# Mutations in a minibinder against an archaeal MIP18 family-like protein

The target was a MIP18 family-like domain-containing protein from Archaea.

Target sequence: MKPRHYQALSRRVVRMLNGWKDPHNEVAYTATKAMTAVEIGQDGHIEMTIQPARPHCPCCLLDLRSLHQKTASIKGVTNVTITVTGVPASERWTREVNG

Starting binder sequence: GPLDLDRIDFDALERRIRESEDPEELRRLLGEVEALIEEHAELAERAVREGRLTRRAVKALELRSLVYDIHVALGDEAAHERAIEDMERVVRLR

Backbone model:
């Protein structure tokens, strides 16, 4: 995409992520070590790698599904992939989050 | 004293469960955690249905993490699969 469009997309994604708080401690994932990677692709594909604070907590799963939906709604985003790491059955978490 | 939802230090309890070598302590904790889950079940279920994860509702849901931690510590290796199935079921309430 054009550089100005990519810069605008990046600002929208970063602003959303900086306001998206983990329900356990009300701190943004970008301000903790839970968000271990973020990539904003030139094609609008957003990739995030997240380590949940606690295994087996339903609120973590619900929050990450909501984050996926919110990120997908951002203007210029074409696809969203959230990879869950650092918990048992992380591949199953990842499938449920990406839906 | 007895477990209180507002006072629980989840990180400290998770460590205590993980490091415990005392099955009777683990079974006592399991009973206490399950009682708290039942006591706060309506709060947790309402929060999921309405999509309003207040701090207390988050704690009420987080108790489930301790139940499965205890079962794993007691040697129930199937506990993780049940935990994931339970999480998927809870998500579907919404």
């Amino acid at each position: 995409m054009k550089p100005r469009h990519y810069q605008a997309l990046s600002r929208r994604v970063v602003r959303m992520l900086n306001g998206w708080k983990d329900p356990h401690n009300e701190v943004a994932y970008t301000a903790t070590k839970a968000m271990t990677a973020v990539e904003i692709g030139q094609d609008g594909h957003i990739e995030m790698t997240i380590q949940p604070a606690r295994p087996h907590c339903p609120c973590c799963l619900l929050d990450l599904r909501s984050l996926h939906q919110k990120t997908a709604s951002i203007k210029g985003v074409t696809n969203v992939t959230i990879t869950v790491t650092g918990v048992p059955a992380s591949e199953r978490w990842t499938r449920e989050v990406n839906g | 004293g007895p477990l209180d939802l507002d006072r629980i230090d989840f990180d400290a309890l998770e460590r205590r469960i993980r490091e415990s070598e005392d099955p009777e302590e683990l079974r006592r904790l399991l009973g206490e955690v399950e009682a708290l889950i039942e006591e706060h079940a309506e709060l947790a279920e309402r929060a999921v249905r309405e999509g309003r994860l207040t701090r207390r509702a988050v704690k009420a849901l987080e108790l489930r993490s301790l139940v499965y931690d205890i079962h794993v510590a007691l040697g129930d290796e199937a506990a993780h699969e049940r935990a994931i199935e339970d999480m998927e079921r809870v998500v579907r309430l919404r």

All structures and effects on binding described here were computed, not measured.

## 1. Leu53Glu + Met87Arg + Val91Ala

Weaker binding than that of the starting design was computed for Leu53Glu + Met87Arg + Val91Ala, and the set was dropped. The variant could not be placed reliably on the target. Binder Met87 had rested against target His56, Cys57, Pro58 and Trp93, and binder Val91 against target Leu61, Leu62 and Arg65. Adding charge and removing bulk probably suited this largely nonpolar patch poorly.

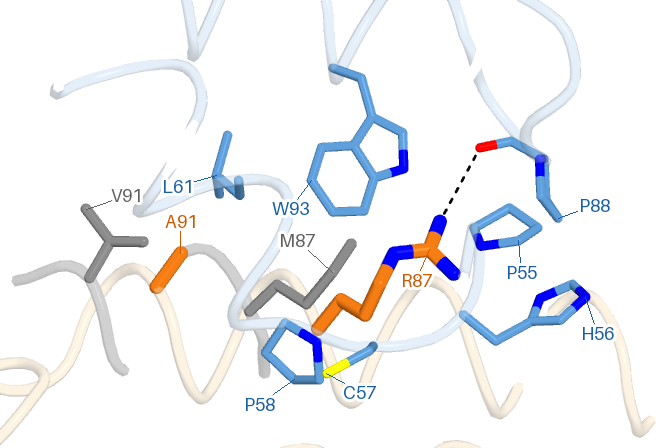
Met87Arg and Val91Ala near target His56, Pro58, Leu61 and Trp93, with old side chains gray, new ones orange and target residues blue. Only one of the repeated predictions is pictured each time, with dashes for its possible hydrogen bonds; the text counts only contacts that most of the models share.

## 2. Leu53Phe + Val58Ile + Tyr68Phe

With Leu53Phe + Val58Ile + Tyr68Phe in place, predicted engagement of the target was worse, so the starting design stayed. Originally, binder Leu53 grazed target Cys59, binder Val58 met target Pro23 and His24, and binder Tyr68 lay against target His56. No dependable bound structure emerged to show which mutation mattered.

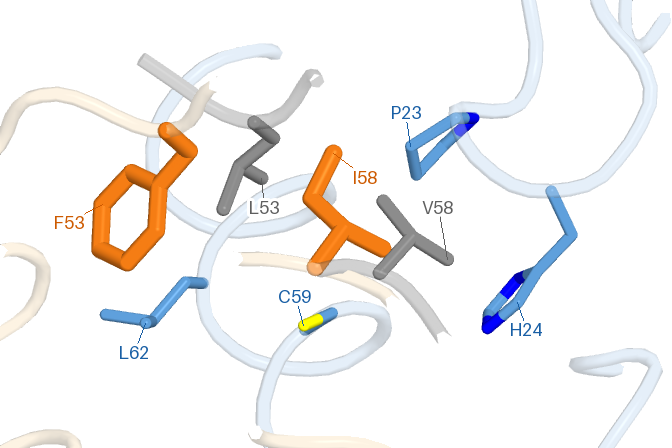
Val58Ile and Leu53Phe near target Pro23, His24, Cys59 and Leu62.

## 3. Asp11Glu

On this prediction, Asp11Glu would leave binding about the same, and it was not kept. The longer side chain lost the salt bridge to target Arg54, but binder Glu14 formed one instead, possibly compensating.

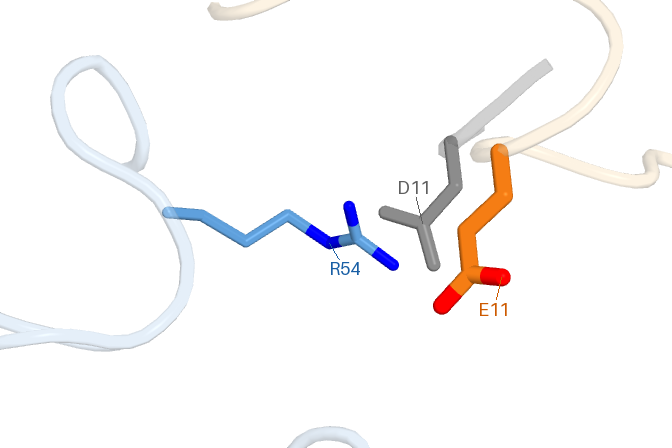
Asp11Glu beside target Arg54.

## 4. Leu66Phe

Essentially unaltered binding was computed for Leu66Phe, which was not adopted. The leucine had no stable target contact, and the new ring only brushed target Arg54, apparently adding little useful surface.

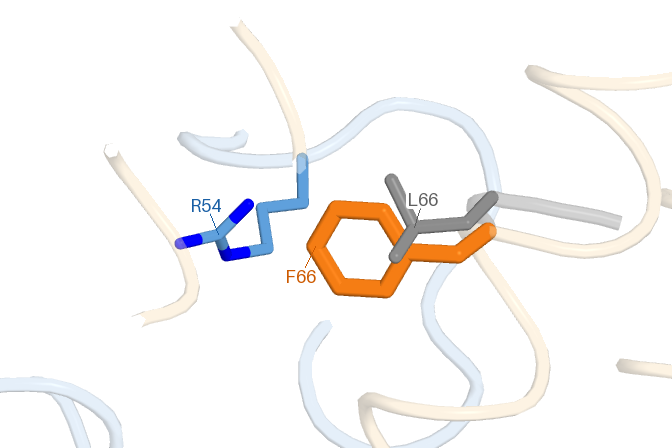
Leu66Phe beside target Arg54.

## 5. Phe10Asp + Ser65Phe + Glu88His

With Phe10Asp + Ser65Phe + Glu88His, the target was predicted to be engaged about as well as by the starting design, which was retained. Binder position 65 exchanged a hydrogen bond to the target Pro55 backbone for packing against target Arg54 and Cys57. Binder position 88 lost its salt bridge to target Arg92 but lay against that residue and target Leu61, while binder Asp10 made no lasting contact. New packing may have offset the lost polar bonds.

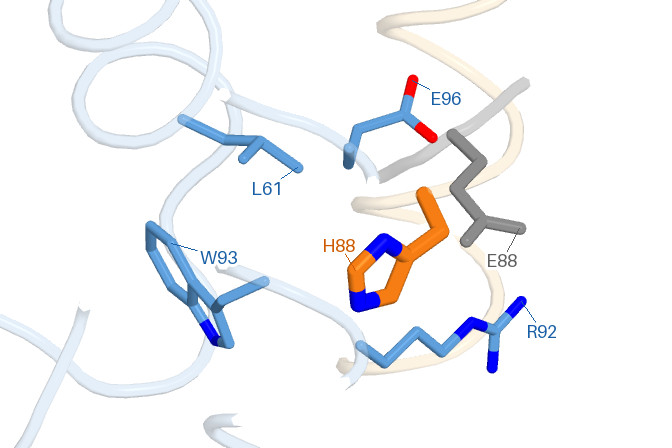
Glu88His among target Leu61, Arg92, Trp93 and Glu96.

## 6. Leu53Phe

Leu53Phe alone was predicted to weaken binding and was discarded. The loop leucine had only skimmed target Cys59, yet phenylalanine left the binder without a reliable placement. This mutation could therefore have sufficed for the loss in step 2, although the contacts did not reveal why.

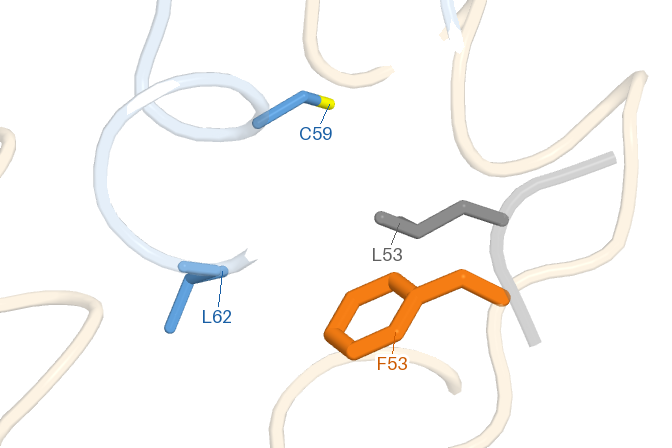
Leu53Phe near target Cys59 and Leu62.

## 7. Leu53Ile + Arg55Val

Computation gave weaker binding for Leu53Ile + Arg55Val, and neither was kept. Binder Ile53 gained packing against target Cys59 and Leu62, while the glancing contact of binder position 55 moved from target His24 to Glu26. These contacts did not explain the decline.

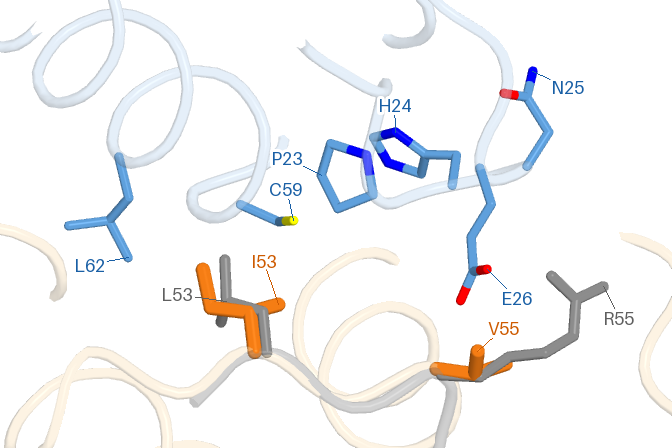
Leu53Ile and Arg55Val near target His24, Glu26, Cys59 and Leu62.

## 8. Glu62Arg

With Glu62Arg in place, predicted engagement improved, and this variant became the best design so far. Like the glutamate, the arginine lay against target His24, Arg54 and Cys57, but it put a like charge beside Arg54 where a salt bridge had been. Meanwhile, binder Glu14 paired with target Arg54, and binder Tyr68 gained a hydrogen bond to target His56. Because the charge reversal looked unfavorable locally, the benefit may have come from these wider adjustments.

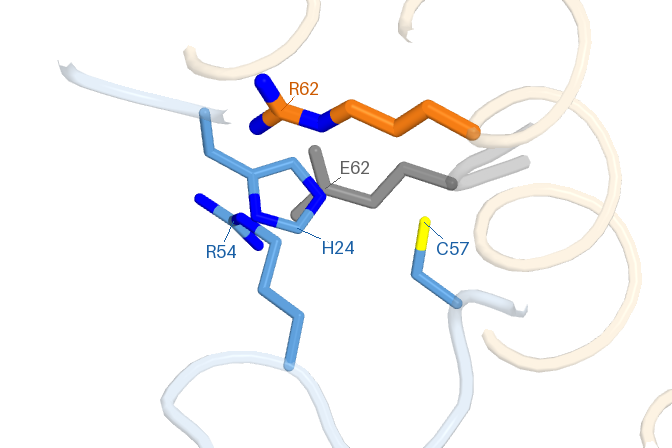
Glu62Arg beside target His24, Arg54 and Cys57.

## 9. Leu61Val + Tyr68Phe

On this prediction, Leu61Val + Tyr68Phe would bind far more weakly than the best design so far, and the pair was rejected. No trustworthy complex was obtained. Valine shortened a side chain that had met target Cys59, and phenylalanine lacked the hydroxyl that could bond to target His56. Either loss could have contributed.

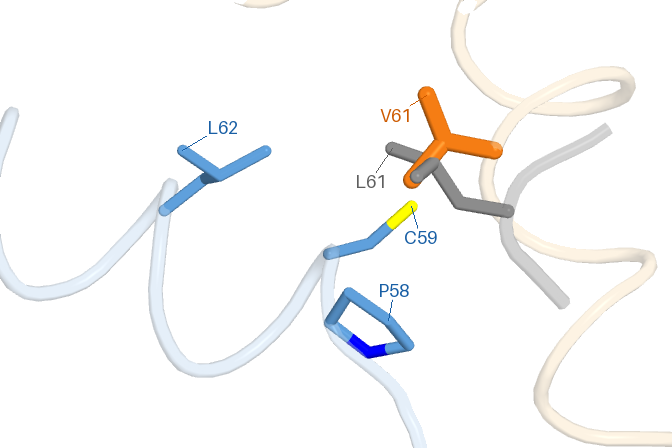
Leu61Val near target Pro58, Cys59 and Leu62.

## 10. Leu53Arg + Ala83Gly + Arg92Glu

Much weaker binding was computed for Leu53Arg + Ala83Gly + Arg92Glu, which was set aside. Binder Arg53 gained a salt bridge to target Asp63, but charge reversal at binder position 92 removed the one to target Glu96. Binder Gly83 retained little of the alanine's contact with target His56, and glycine also tends to destabilize helices. The individual effects were not separated.

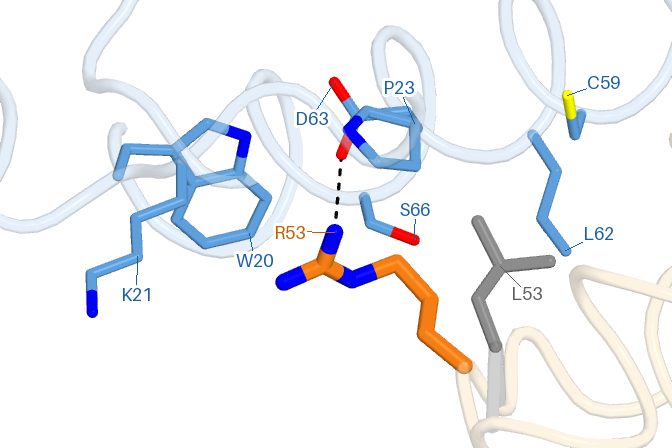
Leu53Arg near target Pro23, Leu62 and Asp63.

## 11. Val58Lys + Ile84Thr + Glu85Asp

With Val58Lys + Ile84Thr + Glu85Asp, the modelled binder engaged the target better, and all three mutations were carried forward. Binder position 58 shifted from target Pro23 to Cys59. Binder Thr84 stayed against target Ala89 and Arg92 and added a hydrogen bond to target His56. Binder Asp85 formed a salt bridge to target Arg92, whereas the glutamate had lacked a steady partner. The new polar bonds plausibly helped, though no mutation was tested alone.

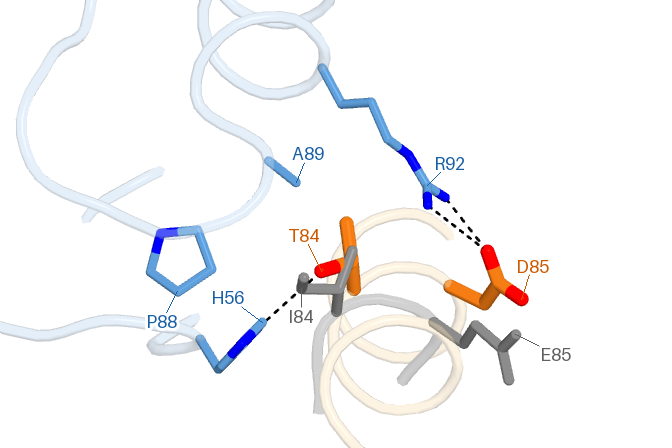
Ile84Thr and Glu85Asp near target His56, Pro88, Ala89 and Arg92.

## 12. Leu53Trp + Lys58Thr

Leu53Trp + Lys58Thr was predicted to weaken binding, so the step 11 design stayed. Binder positions 53 and 58 still touched target Leu62 and Cys59, respectively, leaving the loss unexplained.

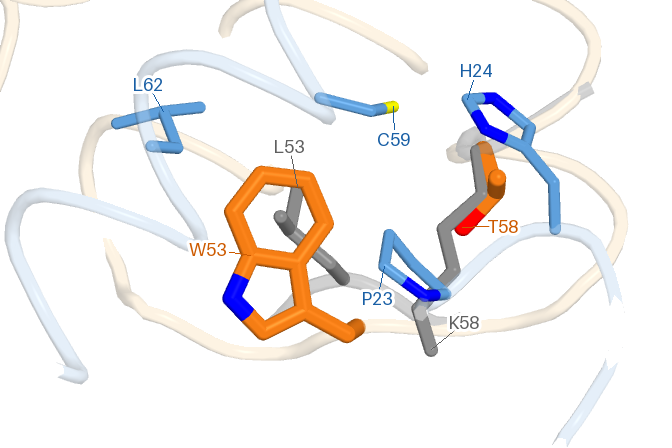
Lys58Thr and Leu53Trp near target Pro23, His24, Cys59 and Leu62.

## 13. Glu77Pro + Asp85Glu

Computed binding was weaker for Glu77Pro + Asp85Glu, and both were dropped. Restoring glutamate at binder position 85 removed its salt bridge to target Arg92, consistent with a better fit for the shorter aspartate. Binder position 77 had no persistent target contact before or after, but proline could have disturbed its helix.

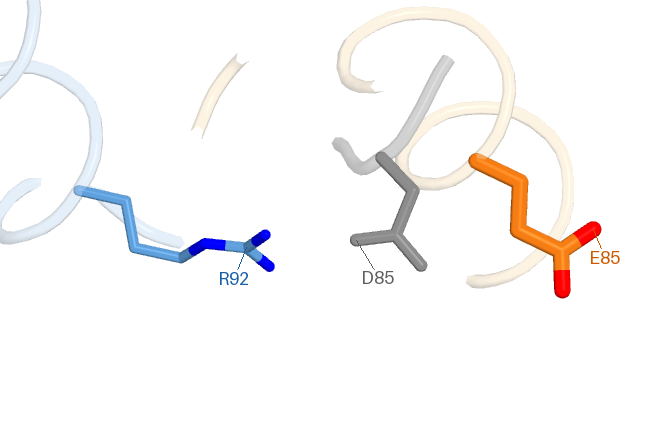
Asp85Glu beside target Arg92.

## 14. Tyr68Leu

With Tyr68Leu in place, predicted engagement was far worse than for the best design so far, which was retained. Tyrosine had covered target Pro55 and His56, whereas leucine reached only His56. Binder Ala83 also lost contact with target His56, and binder Ser65 lost its hydrogen bond to the target Pro55 backbone. The tyrosine's broad, hydroxyl-bearing ring probably helped organize this region.

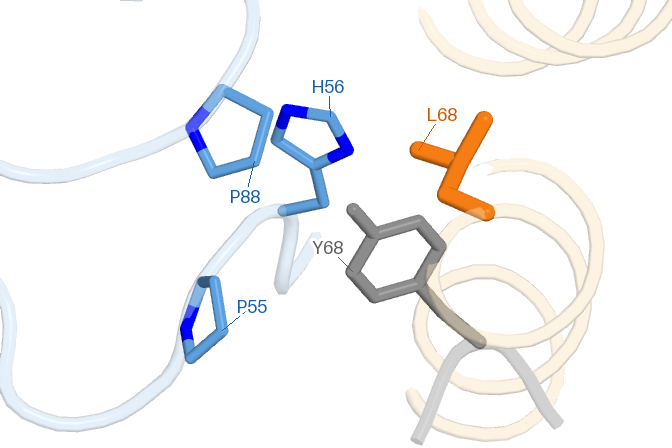
Tyr68Leu near target Pro55, His56 and Pro88.

## 15. Glu88Ala

On this prediction, Glu88Ala would make binding weaker, and it was not kept. Alanine touched target Glu96 but gave up the salt bridge to target Arg92. Since histidine was tolerated within the step 5 combination, reaching target Arg92 may have mattered more than charge itself.

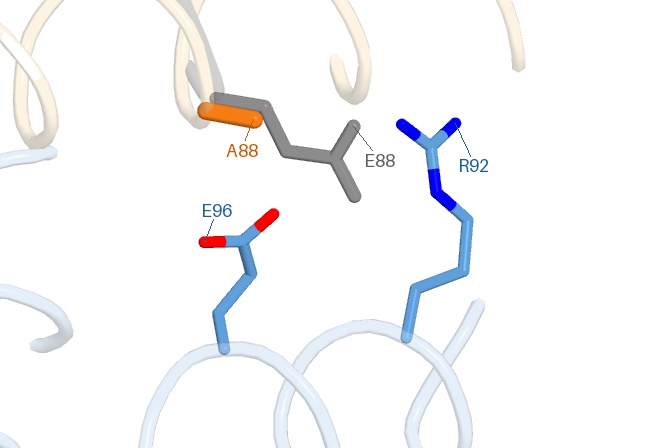
Glu88Ala near target Arg92 and Glu96.

## 16. Arg64His

Weaker binding was computed for Arg64His, which was discarded. Both side chains rested on target Pro58, so the contacts offered no explanation.

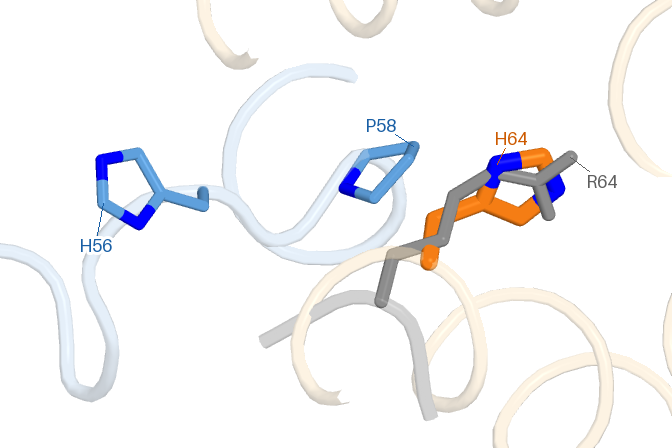
Arg64His near target His56 and Pro58.

## 17. Arg62Tyr + Arg92His

With Arg62Tyr + Arg92His, modelled engagement worsened, and the pair was not adopted. Binder Tyr62 replaced the like-charge encounter with a hydrogen bond to target Arg54. Binder His92 touched and hydrogen-bonded to target Glu96 but lacked the arginine's salt bridge, and binder Tyr68 lost its packing against target His56. These losses may have outweighed the gains.

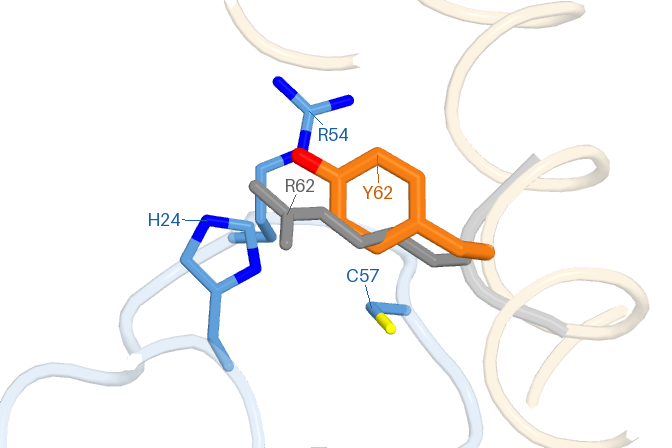
Arg62Tyr beside target His24, Arg54 and Cys57.

## 18. His71Ala + Met87Ile

His71Ala + Met87Ile was predicted to strengthen binding, and both mutations were kept. Binder position 71 had no stable target contact in either form. Binder Ile87 held on to target Pro58 and Trp93 but gave up the methionine's contacts with target His56, Cys57 and Leu61. New hydrogen bonds linked binder Tyr68 to the target Ala89 backbone and binder Asp69 to target His56. The more compact side chains may together have let the helices settle differently.

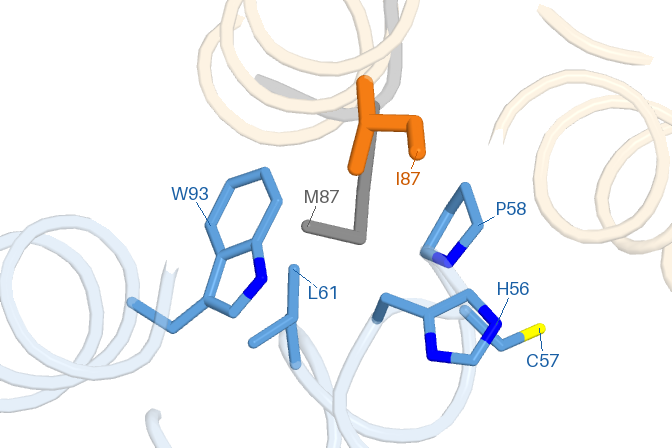
Met87Ile among target His56, Cys57, Pro58, Leu61 and Trp93.

## Final design and target preferences

The step 18 design was the best overall, with far stronger predicted binding than the start. It carried Val58Lys + Glu62Arg + His71Ala + Ile84Thr + Glu85Asp + Met87Ile.

Final binder sequence: GPLDLDRIDFDALERRIRESEDPEELRRLLGEVEALIEEHAELAERAVREGRLTRRAKKALRLRSLVYDIAVALGDEAAHERATDDIERVVRLR

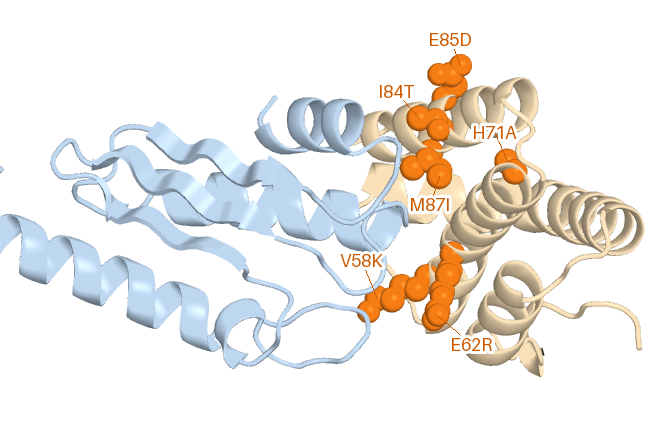
The final complex, with the target pale blue, the binder pale orange and side chains that differ from the start as orange spheres.

The predictions favored a nonpolar center, with binder Leu61, Ile87 and Val91 covering the patch formed by target Pro58, Cys59, Leu61, Leu62 and Trp93. Beside it, they favored binder Tyr68 against target His56 and arginines at binder positions 62 and 64. Complementary charges surrounded this center: binder Glu81, Asp85 and Glu88 paired with target Arg92, binder Arg92 with target Glu96, and binder Glu14 with target Arg54.

In the binder, single-mutation predictions argued most strongly against leucine at 68, and also against phenylalanine at 53, histidine at 64 and alanine at 88. Every variant that replaced binder Leu53 or Arg92 fared worse, as did those that shortened binder Leu61, Ala83 or Val91, although nearly all of that evidence came from combined mutations.